Interviewer: The target is ADP-ribose pyrophosphatase YjhB, of the NUDIX family: MTATPASFPVSVKGVAVRDGRVLLLRNERSEWELPGGRIERGESPEECLVREVAEETGWRVRAGPILDSWIYHIAAVDRSVFVVTYGCHPDDCGDPVASHEHNDIGLFSPAEAADLHMPDGYKHSIGRWFTMLSGDSNRDRS

The starting design is a 64-residue minibinder: MEKYKVIFEEEVQKLLKNAFKGKLTDEERYLLAELLREYSKKGVEVEVYISKDGKVGLKFKFKN

Structure prediction before any mutation:
């Protein structure tokens, strides 16, 4: 039962949806991922999320609820990260623009996102947010 | 001047072990958000820590 002590950074990721499509970035490993990153000194997880989405995509967002969390082992570099995903609410933003740190950027329907080369945890988080957004829709009438 | 603290409080440990597996309940998501926000406000880096004997906690690094 004794194991080597381990320490994992906490990374926050955002599921930002506009017009029924989720905002995704393609990283240097040719995998799609949610925008986000590590919490920096003195910022809340929500502040980190807002900062990272703006830096990586040019979108201004407001943080919503946590969707999911898990330990993500990145096999390519043999590192582990504690990932925490949040729902996001984008403001009136233009087209997203990837930073120089990512190879591609796109807006995908849930069906398209399910077929992307992307970790299952991100796909689950995307599905959860779309479900929650549908549940929040007022069906009609006041 | 760098210091750190690891917290192994039973309720935090239970929450984090569930959070590692995913598919959190509504209560667990609320508590996780509260936990992360509380410790981030301390002006330090926050990491998940697993001890040699498998205890799970939060590790805080202080720079003052």
């Amino acid at each position: 039962m004794t194991a080597t002590p381990a320490s994992f950074p906490v990374s926050v990721k955002g599921v930002a949806v506009r017009d029924g499509r989720v905002l995704l970035l393609r990283n240097e490993r040719s995998e799609w991922e949610l925008p986000g990153g590590r919490i920096e000194r003195g910022e809340s997880p929500e502040e980190c999320l807002v900062r990272e989405v703006a830096e990586e995509t040019g979108w201004r967002v407001r943080a919503g609820p946590i969707l999911d969390s898990w330990i993500y082992h990145i096999a390519a570099v043999d590192r582990s990260v504690f990932v925490v995903t949040y729902g996001c609410h984008p403001d009136d933003c233009g087209d997203p623009v990837a930073s120089h740190e990512h190879n591609d950027i796109g807006l995908f329907s849930p069906a398209e996102a399910a077929d992307l080369h992307m970790p299952d945890g991100y796909k689950h988080s995307i599905g959860r947010w779309f479900t929650m957004l549908s549940g929040d829709s007022n069906r009609d009438r006041s | 001047m760098e210091k750190y603290k690891v917290i192994f409080e039973e309720e935090v440990q239970k929450l984090l072990k569930n959070a590692f597996k995913g598919k959190l309940t509504d209560e667990e998501r609320y508590l996780l958000a509260e936990l992360l926000r509380e410790y981030s406000k301390k002006g330090v880096e926050v990491e998940v820590y697993i001890s040699k004997d498998g205890k799970v906690g939060l590790k805080f690094k202080f720079k003052n």

How does it sit?

Designer: The structures and effects here all come from computation, not experiment. The binder's second strand pairs with target A6 and F8. Binder F20, L32 and V48 gather around target F82, while the end of the first helix and the following loop hydrogen-bond to target D68, S69 and I71. On the second helix, D26 and R37 form salt bridges with target R128 and E46. This design is our first parent sequence.

Interviewer: Do F20M, L32K and V48H together reduce affinity for the target?

Designer: Yes, the prediction is a large reduction, with no reliable pose. All three original side chains touch target F82. Lysine and histidine probably suit that hydrophobic patch poorly, though no single substitution can be blamed.

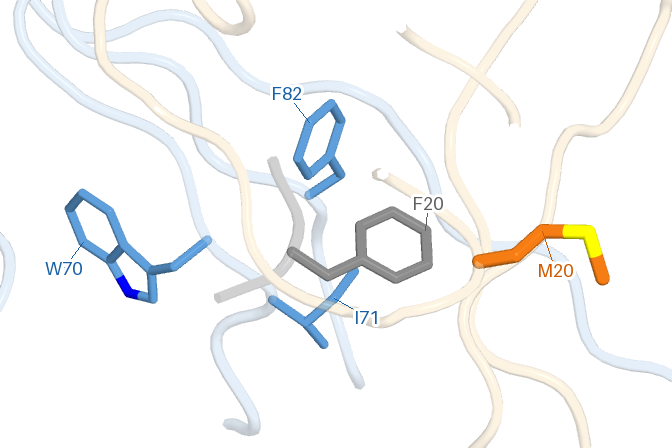
F20M laid onto the parent's pose near target W70, I71 and F82, with the old side chain gray, the new one orange and target residues blue. Only one of the repeated predictions is pictured each time, with dashes for its possible hydrogen bonds; the text follows the consensus of the predictions, so the two can differ.

Interviewer: Evaluate V44L: better binder, worse, or equivalent?

Designer: A better binder, as predicted, and it becomes the parent sequence. The loop valine grazes target R41 and G42, and leucine only grazes R41, so the contacts don't explain the gain.

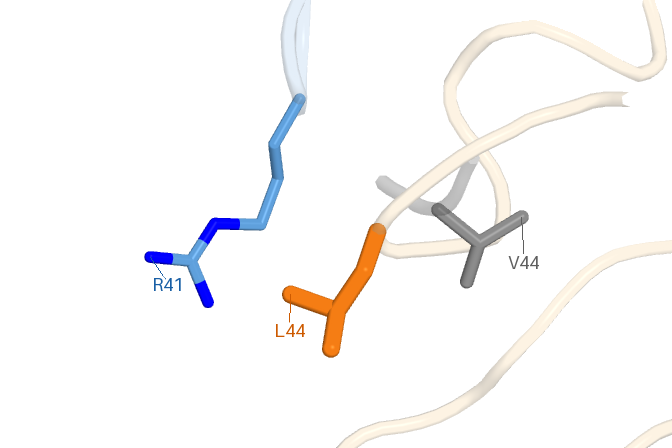
V44L beside target R41.

Interviewer: Does the R37H mutant gain or lose affinity?

Designer: It is predicted to lose a great deal, and no dependable pose emerges. Arginine lies against target E46 and forms a salt bridge with it. Histidine is shorter and mostly uncharged, so it presumably cannot replace that link in this parent.

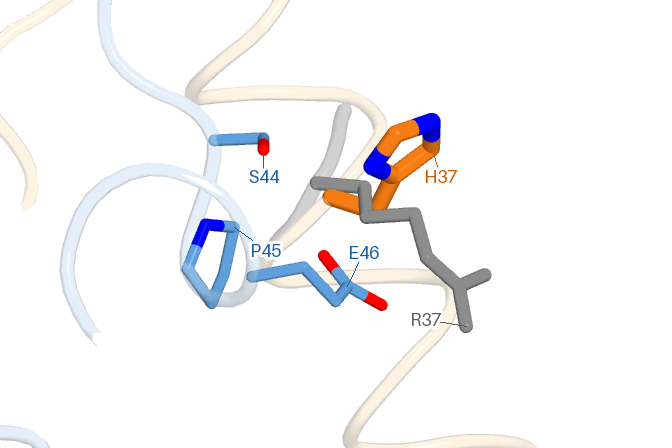
R37H near target S44, P45 and E46.

Interviewer: Do F20W, K23L and S51R bring about stronger binding?

Designer: No, predicted binding weakens sharply, and the mutant has no convincing placement. In the parent, F20 rests on target I71 and F82, K23 bonds to D68 through a backbone group, and S51 skims P5. Tryptophan may be too bulky, but its effect isn't isolated.

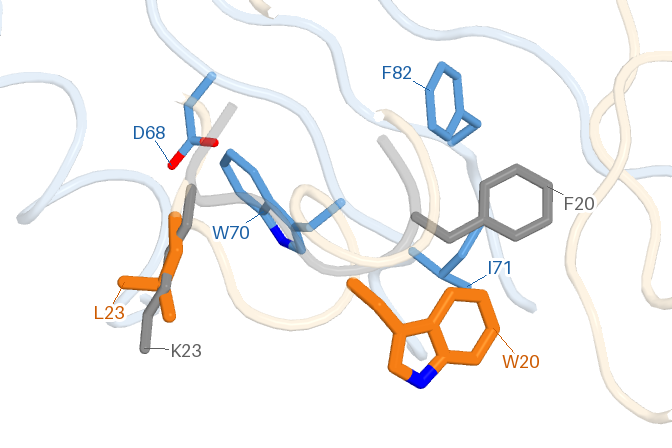
F20W and K23L near target D68, W70, I71 and F82.

Interviewer: Does G22Y reduce affinity?

Designer: Yes, greatly, in the model. Tyrosine reaches target W70 and G121, but glycine's backbone bond to S69 disappears, as does binder K23's bond to D68. The loop may need glycine's flexibility to make those bonds.

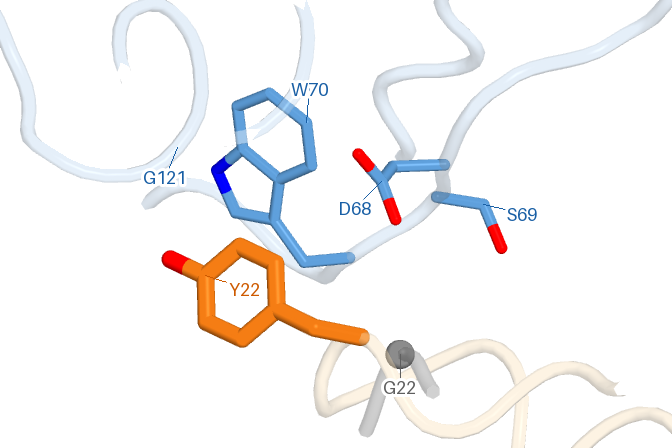
G22Y among target D68, S69, W70 and G121.

Interviewer: How do you rate F20L, A33G and L36M together?

Designer: As a better predicted binder, and the new parent sequence. The pose shifts. L20 touches target F8 and I71, where phenylalanine touched I71 and F82. G33 trades alanine's contact with target I66 for a backbone hydrogen bond to S69. M36 keeps target V84 and adds V10 and F82.

Elsewhere, binder A19 moves onto target I71, R29 settles against D68, and E2 pairs with R41, while binder A19 and G22 release S69. Smaller residues and a flexible methionine may let the helices reseat, but the credit belongs to the set.

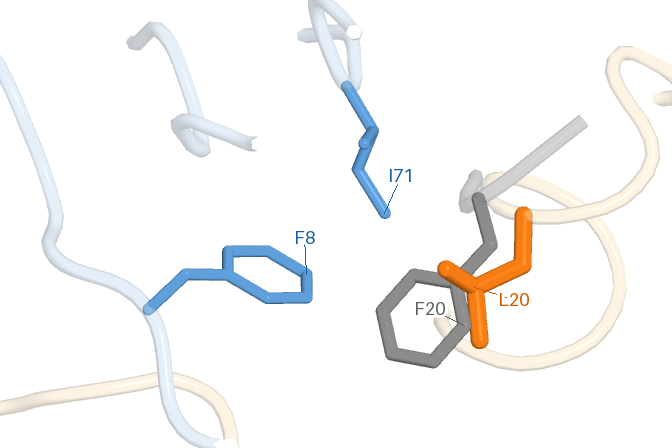
F20L near target F8 and I71, with the old binder laid onto the new pose.

Interviewer: With E45N, E47Y and K59M, is affinity gained or lost?

Designer: Lost, by the prediction, so the parent stays. N45 gives up glutamate's salt bridge to target R41, and binder E2 loses its own. Y47 touches target F8 and P9 but lacks glutamate's hydrogen bond to S7. Position 59 only brushes S7 either way. The missing polar links are a plausible cause.

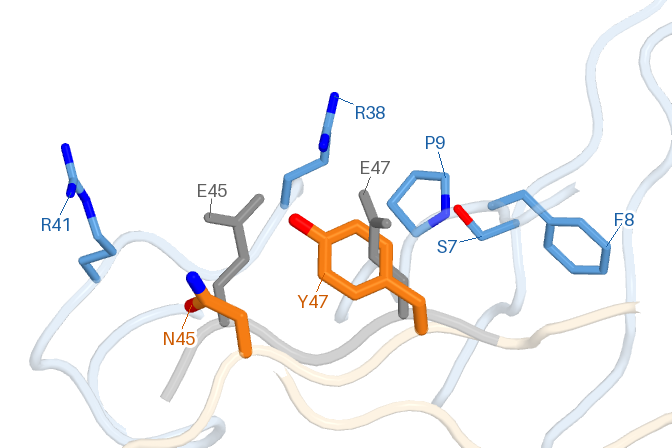
E47Y and E45N near target S7, F8, P9, R38 and R41.

Interviewer: Does I50V strengthen binding?

Designer: No, predicted binding about matches the parent, which we keep. Both residues bond backbone to backbone with target A6, which shouldn't require isoleucine's extra carbon.

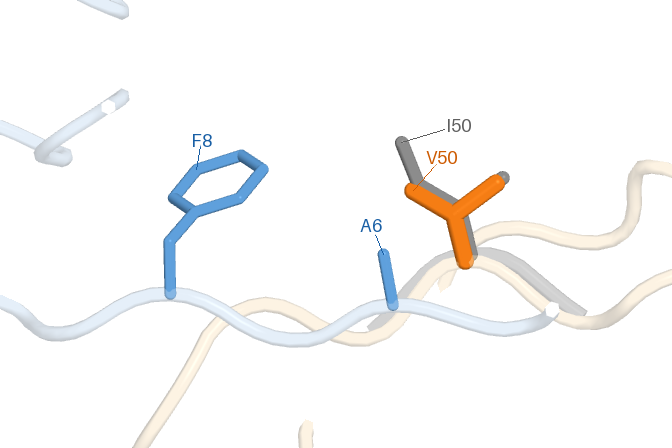
I50V beside target A6 and F8.

Interviewer: Do R29Y, G33H and V48Y lower affinity?

Designer: Yes, the computed drop is large, with no trustworthy pose. R29 has a salt bridge to target D68, G33 lies close against S69, and V48 sits on F8 and F82. Rings could crowd any of these sites, and tyrosine cannot supply arginine's charge.

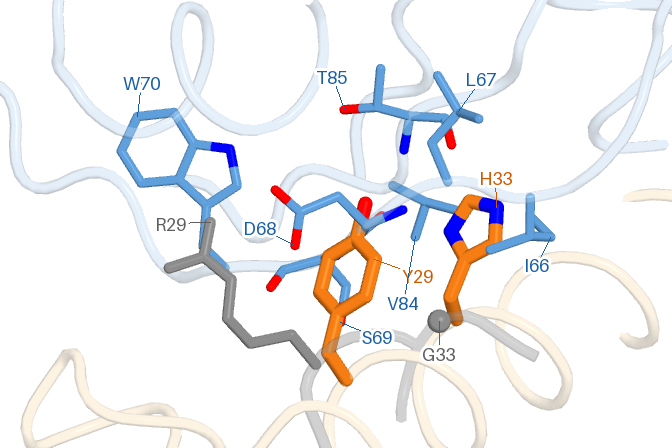
R29Y and G33H laid onto the parent's pose near target I66, D68, S69, W70 and V84.

Interviewer: Is E47A better, worse, or equivalent?

Designer: Far worse, the model says. Glutamate hydrogen-bonds to target S7 and lies against F8, while alanine hardly reaches either. Binder G43 also loses its backbone bond to target G42, although M36 gains contact with target P45. This lone substitution suggests that glutamate helps secure the strand.

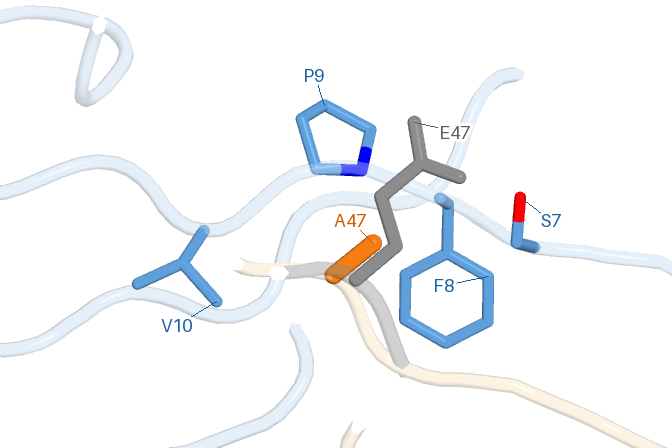
E47A near target S7, F8, P9 and V10.

Interviewer: Does the mutant with L16M, E47K and Y49F gain or lose affinity?

Designer: It loses heavily in the prediction. M16 leaves leucine's place on target F82, and F49 leaves tyrosine's on P5. K47 touches target S7 and F8 without the hydrogen bond, and the link from binder G43 to target G42 goes again. That echoes E47A, though all three could contribute.

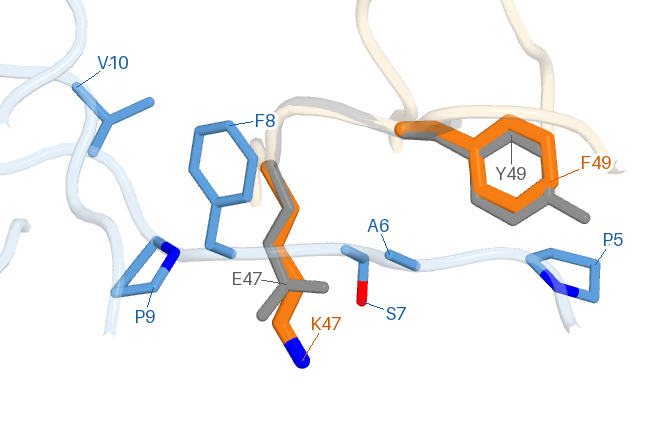
E47K and Y49F along target P5 through V10.

Interviewer: Do E27D, L32I and K41R give stronger binding?

Designer: No, modelled binding is much weaker. Position 27 has no stable contact before or after, and I32 still touches target F82. Binder R41 even gains a salt bridge to target E46, while M36 loses target V84. Isoleucine's branching may disturb the helix, but these contacts hardly explain so large a loss.

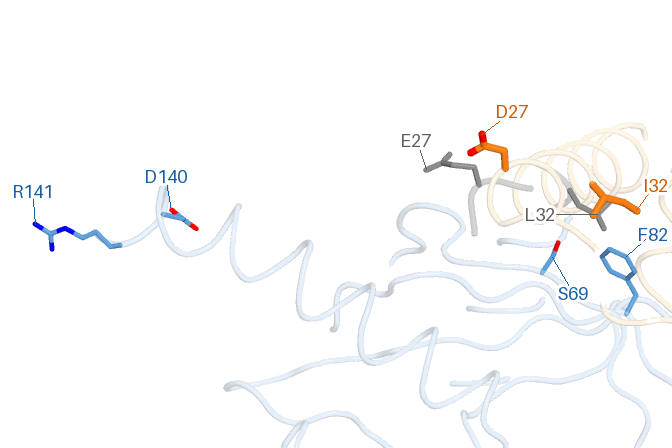
L32I and E27D with target S69, F82, D140 and R141.

Interviewer: Does R29F reduce affinity?

Designer: Yes, a large reduction is predicted. Phenylalanine lies on target I66, L67 and D68, but the D68 salt bridge and the bond to S69 are gone. The pose shifts, with binder A19 and L20 returning to target F82 and binder L32 leaving it. Arginine seems to hold this helix in register.

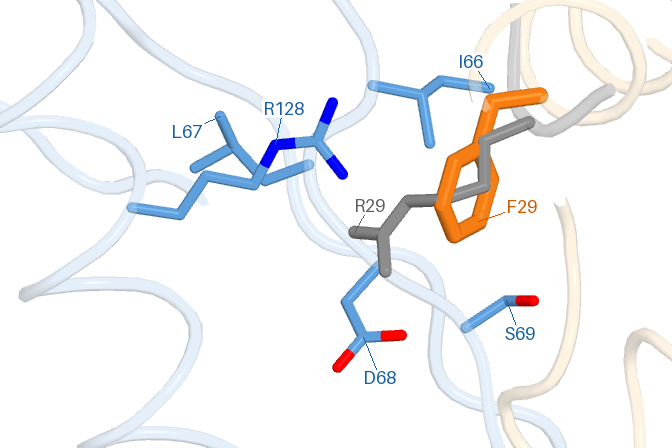
R29F near target I66, L67, D68, S69 and R128, with the old binder laid onto the new pose.

Interviewer: Evaluate L31R, R37H and D53N together.

Designer: A better binder by the prediction, and it takes over as parent sequence. H37 gives up the salt bridge to target E46, keeps I66 and Y86, and adds contact with P45 and a hydrogen bond to Y86. Binder R29 gains a bond to target H124, while M36 loses V84. Positions 31 and 53 make no lasting contact, old or new.

R37H alone fared badly earlier. The reseated helix may now put histidine within reach of target Y86, though the accompanying substitutions could also matter.

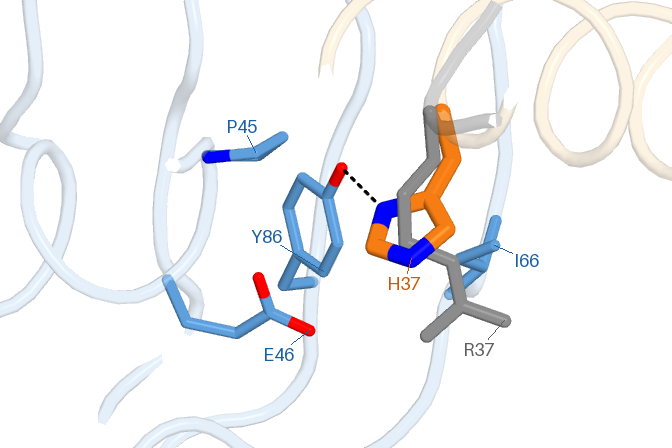
R37H among target P45, E46, I66 and Y86.

Interviewer: Do H37R, E47D and K52S gain or lose affinity?

Designer: They lose predicted affinity, so the parent stands. Arginine recovers target E46 but drops the Y86 hydrogen bond, and binder R29 loses target H124. The shorter D47 swaps the bond to target S7 for a salt bridge with R38. S52 keeps target P5 but not A3. The new salt bridges apparently don't make up for the losses.

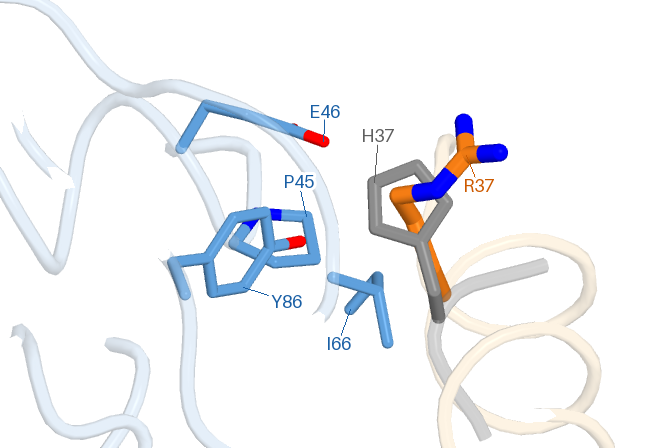
H37R among target P45, E46, I66 and Y86.

Interviewer: Do Y4E, Y30V and K52S bring about stronger binding?

Designer: No, computed binding is about level, and the parent is retained. Position 4 makes no steady contact either way. V30 loosens tyrosine's hold on target I66, and binder R29 loses target W70 and H124. S52 stays on target P5 and adds a backbone bond to A3, so gains and losses may cancel.

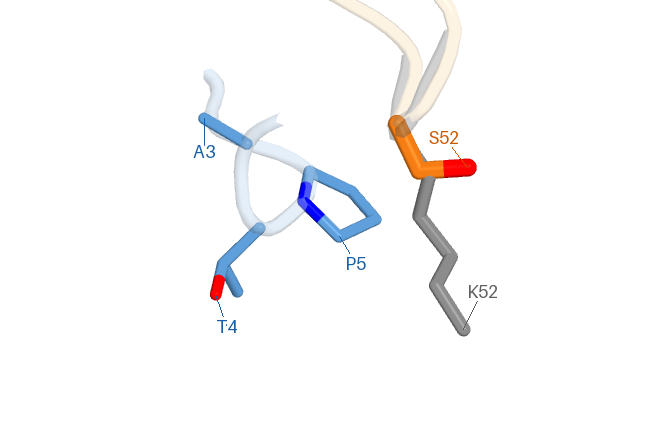
K52S beside target A3, T4 and P5.

Interviewer: Which design is best overall?

Designer: The one carrying F20L, L31R, A33G, L36M, R37H, V44L and D53N. It is predicted to bind far better than the start, with a confidently modelled interface. Its sequence is: MEKYKVIFEEEVQKLLKNALKGKLTDEERYRLGELMHEYSKKGLEVEVYISKNGKVGLKFKFKN

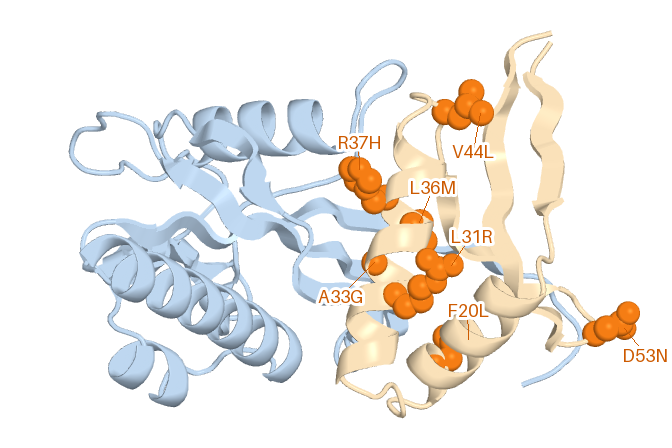
The final complex, target pale blue and binder pale orange, with side chains that differ from the start as orange spheres.

Interviewer: What does this target want from a binder?

Designer: The predictions favor a strand paired with target A6 and F8 through binder positions 50 and 48, with glutamate at 47 bonding to target S7. They favor moderately sized hydrophobic side chains, binder L16, L20, L32, M36 and V48, over target F8, V10, I71 and F82. On the second helix they favor arginine at 29 for target D68, glycine at 33 against S69 and, in this pose, histidine at 37 for Y86.

They disfavor replacing binder E47 or R29, and putting tyrosine at G22. Judging only from combined substitutions, charge or extra bulk around target F82 also looks best avoided. An added salt bridge is no guarantee of better predicted binding, and a substitution that fails in one pose may suit another.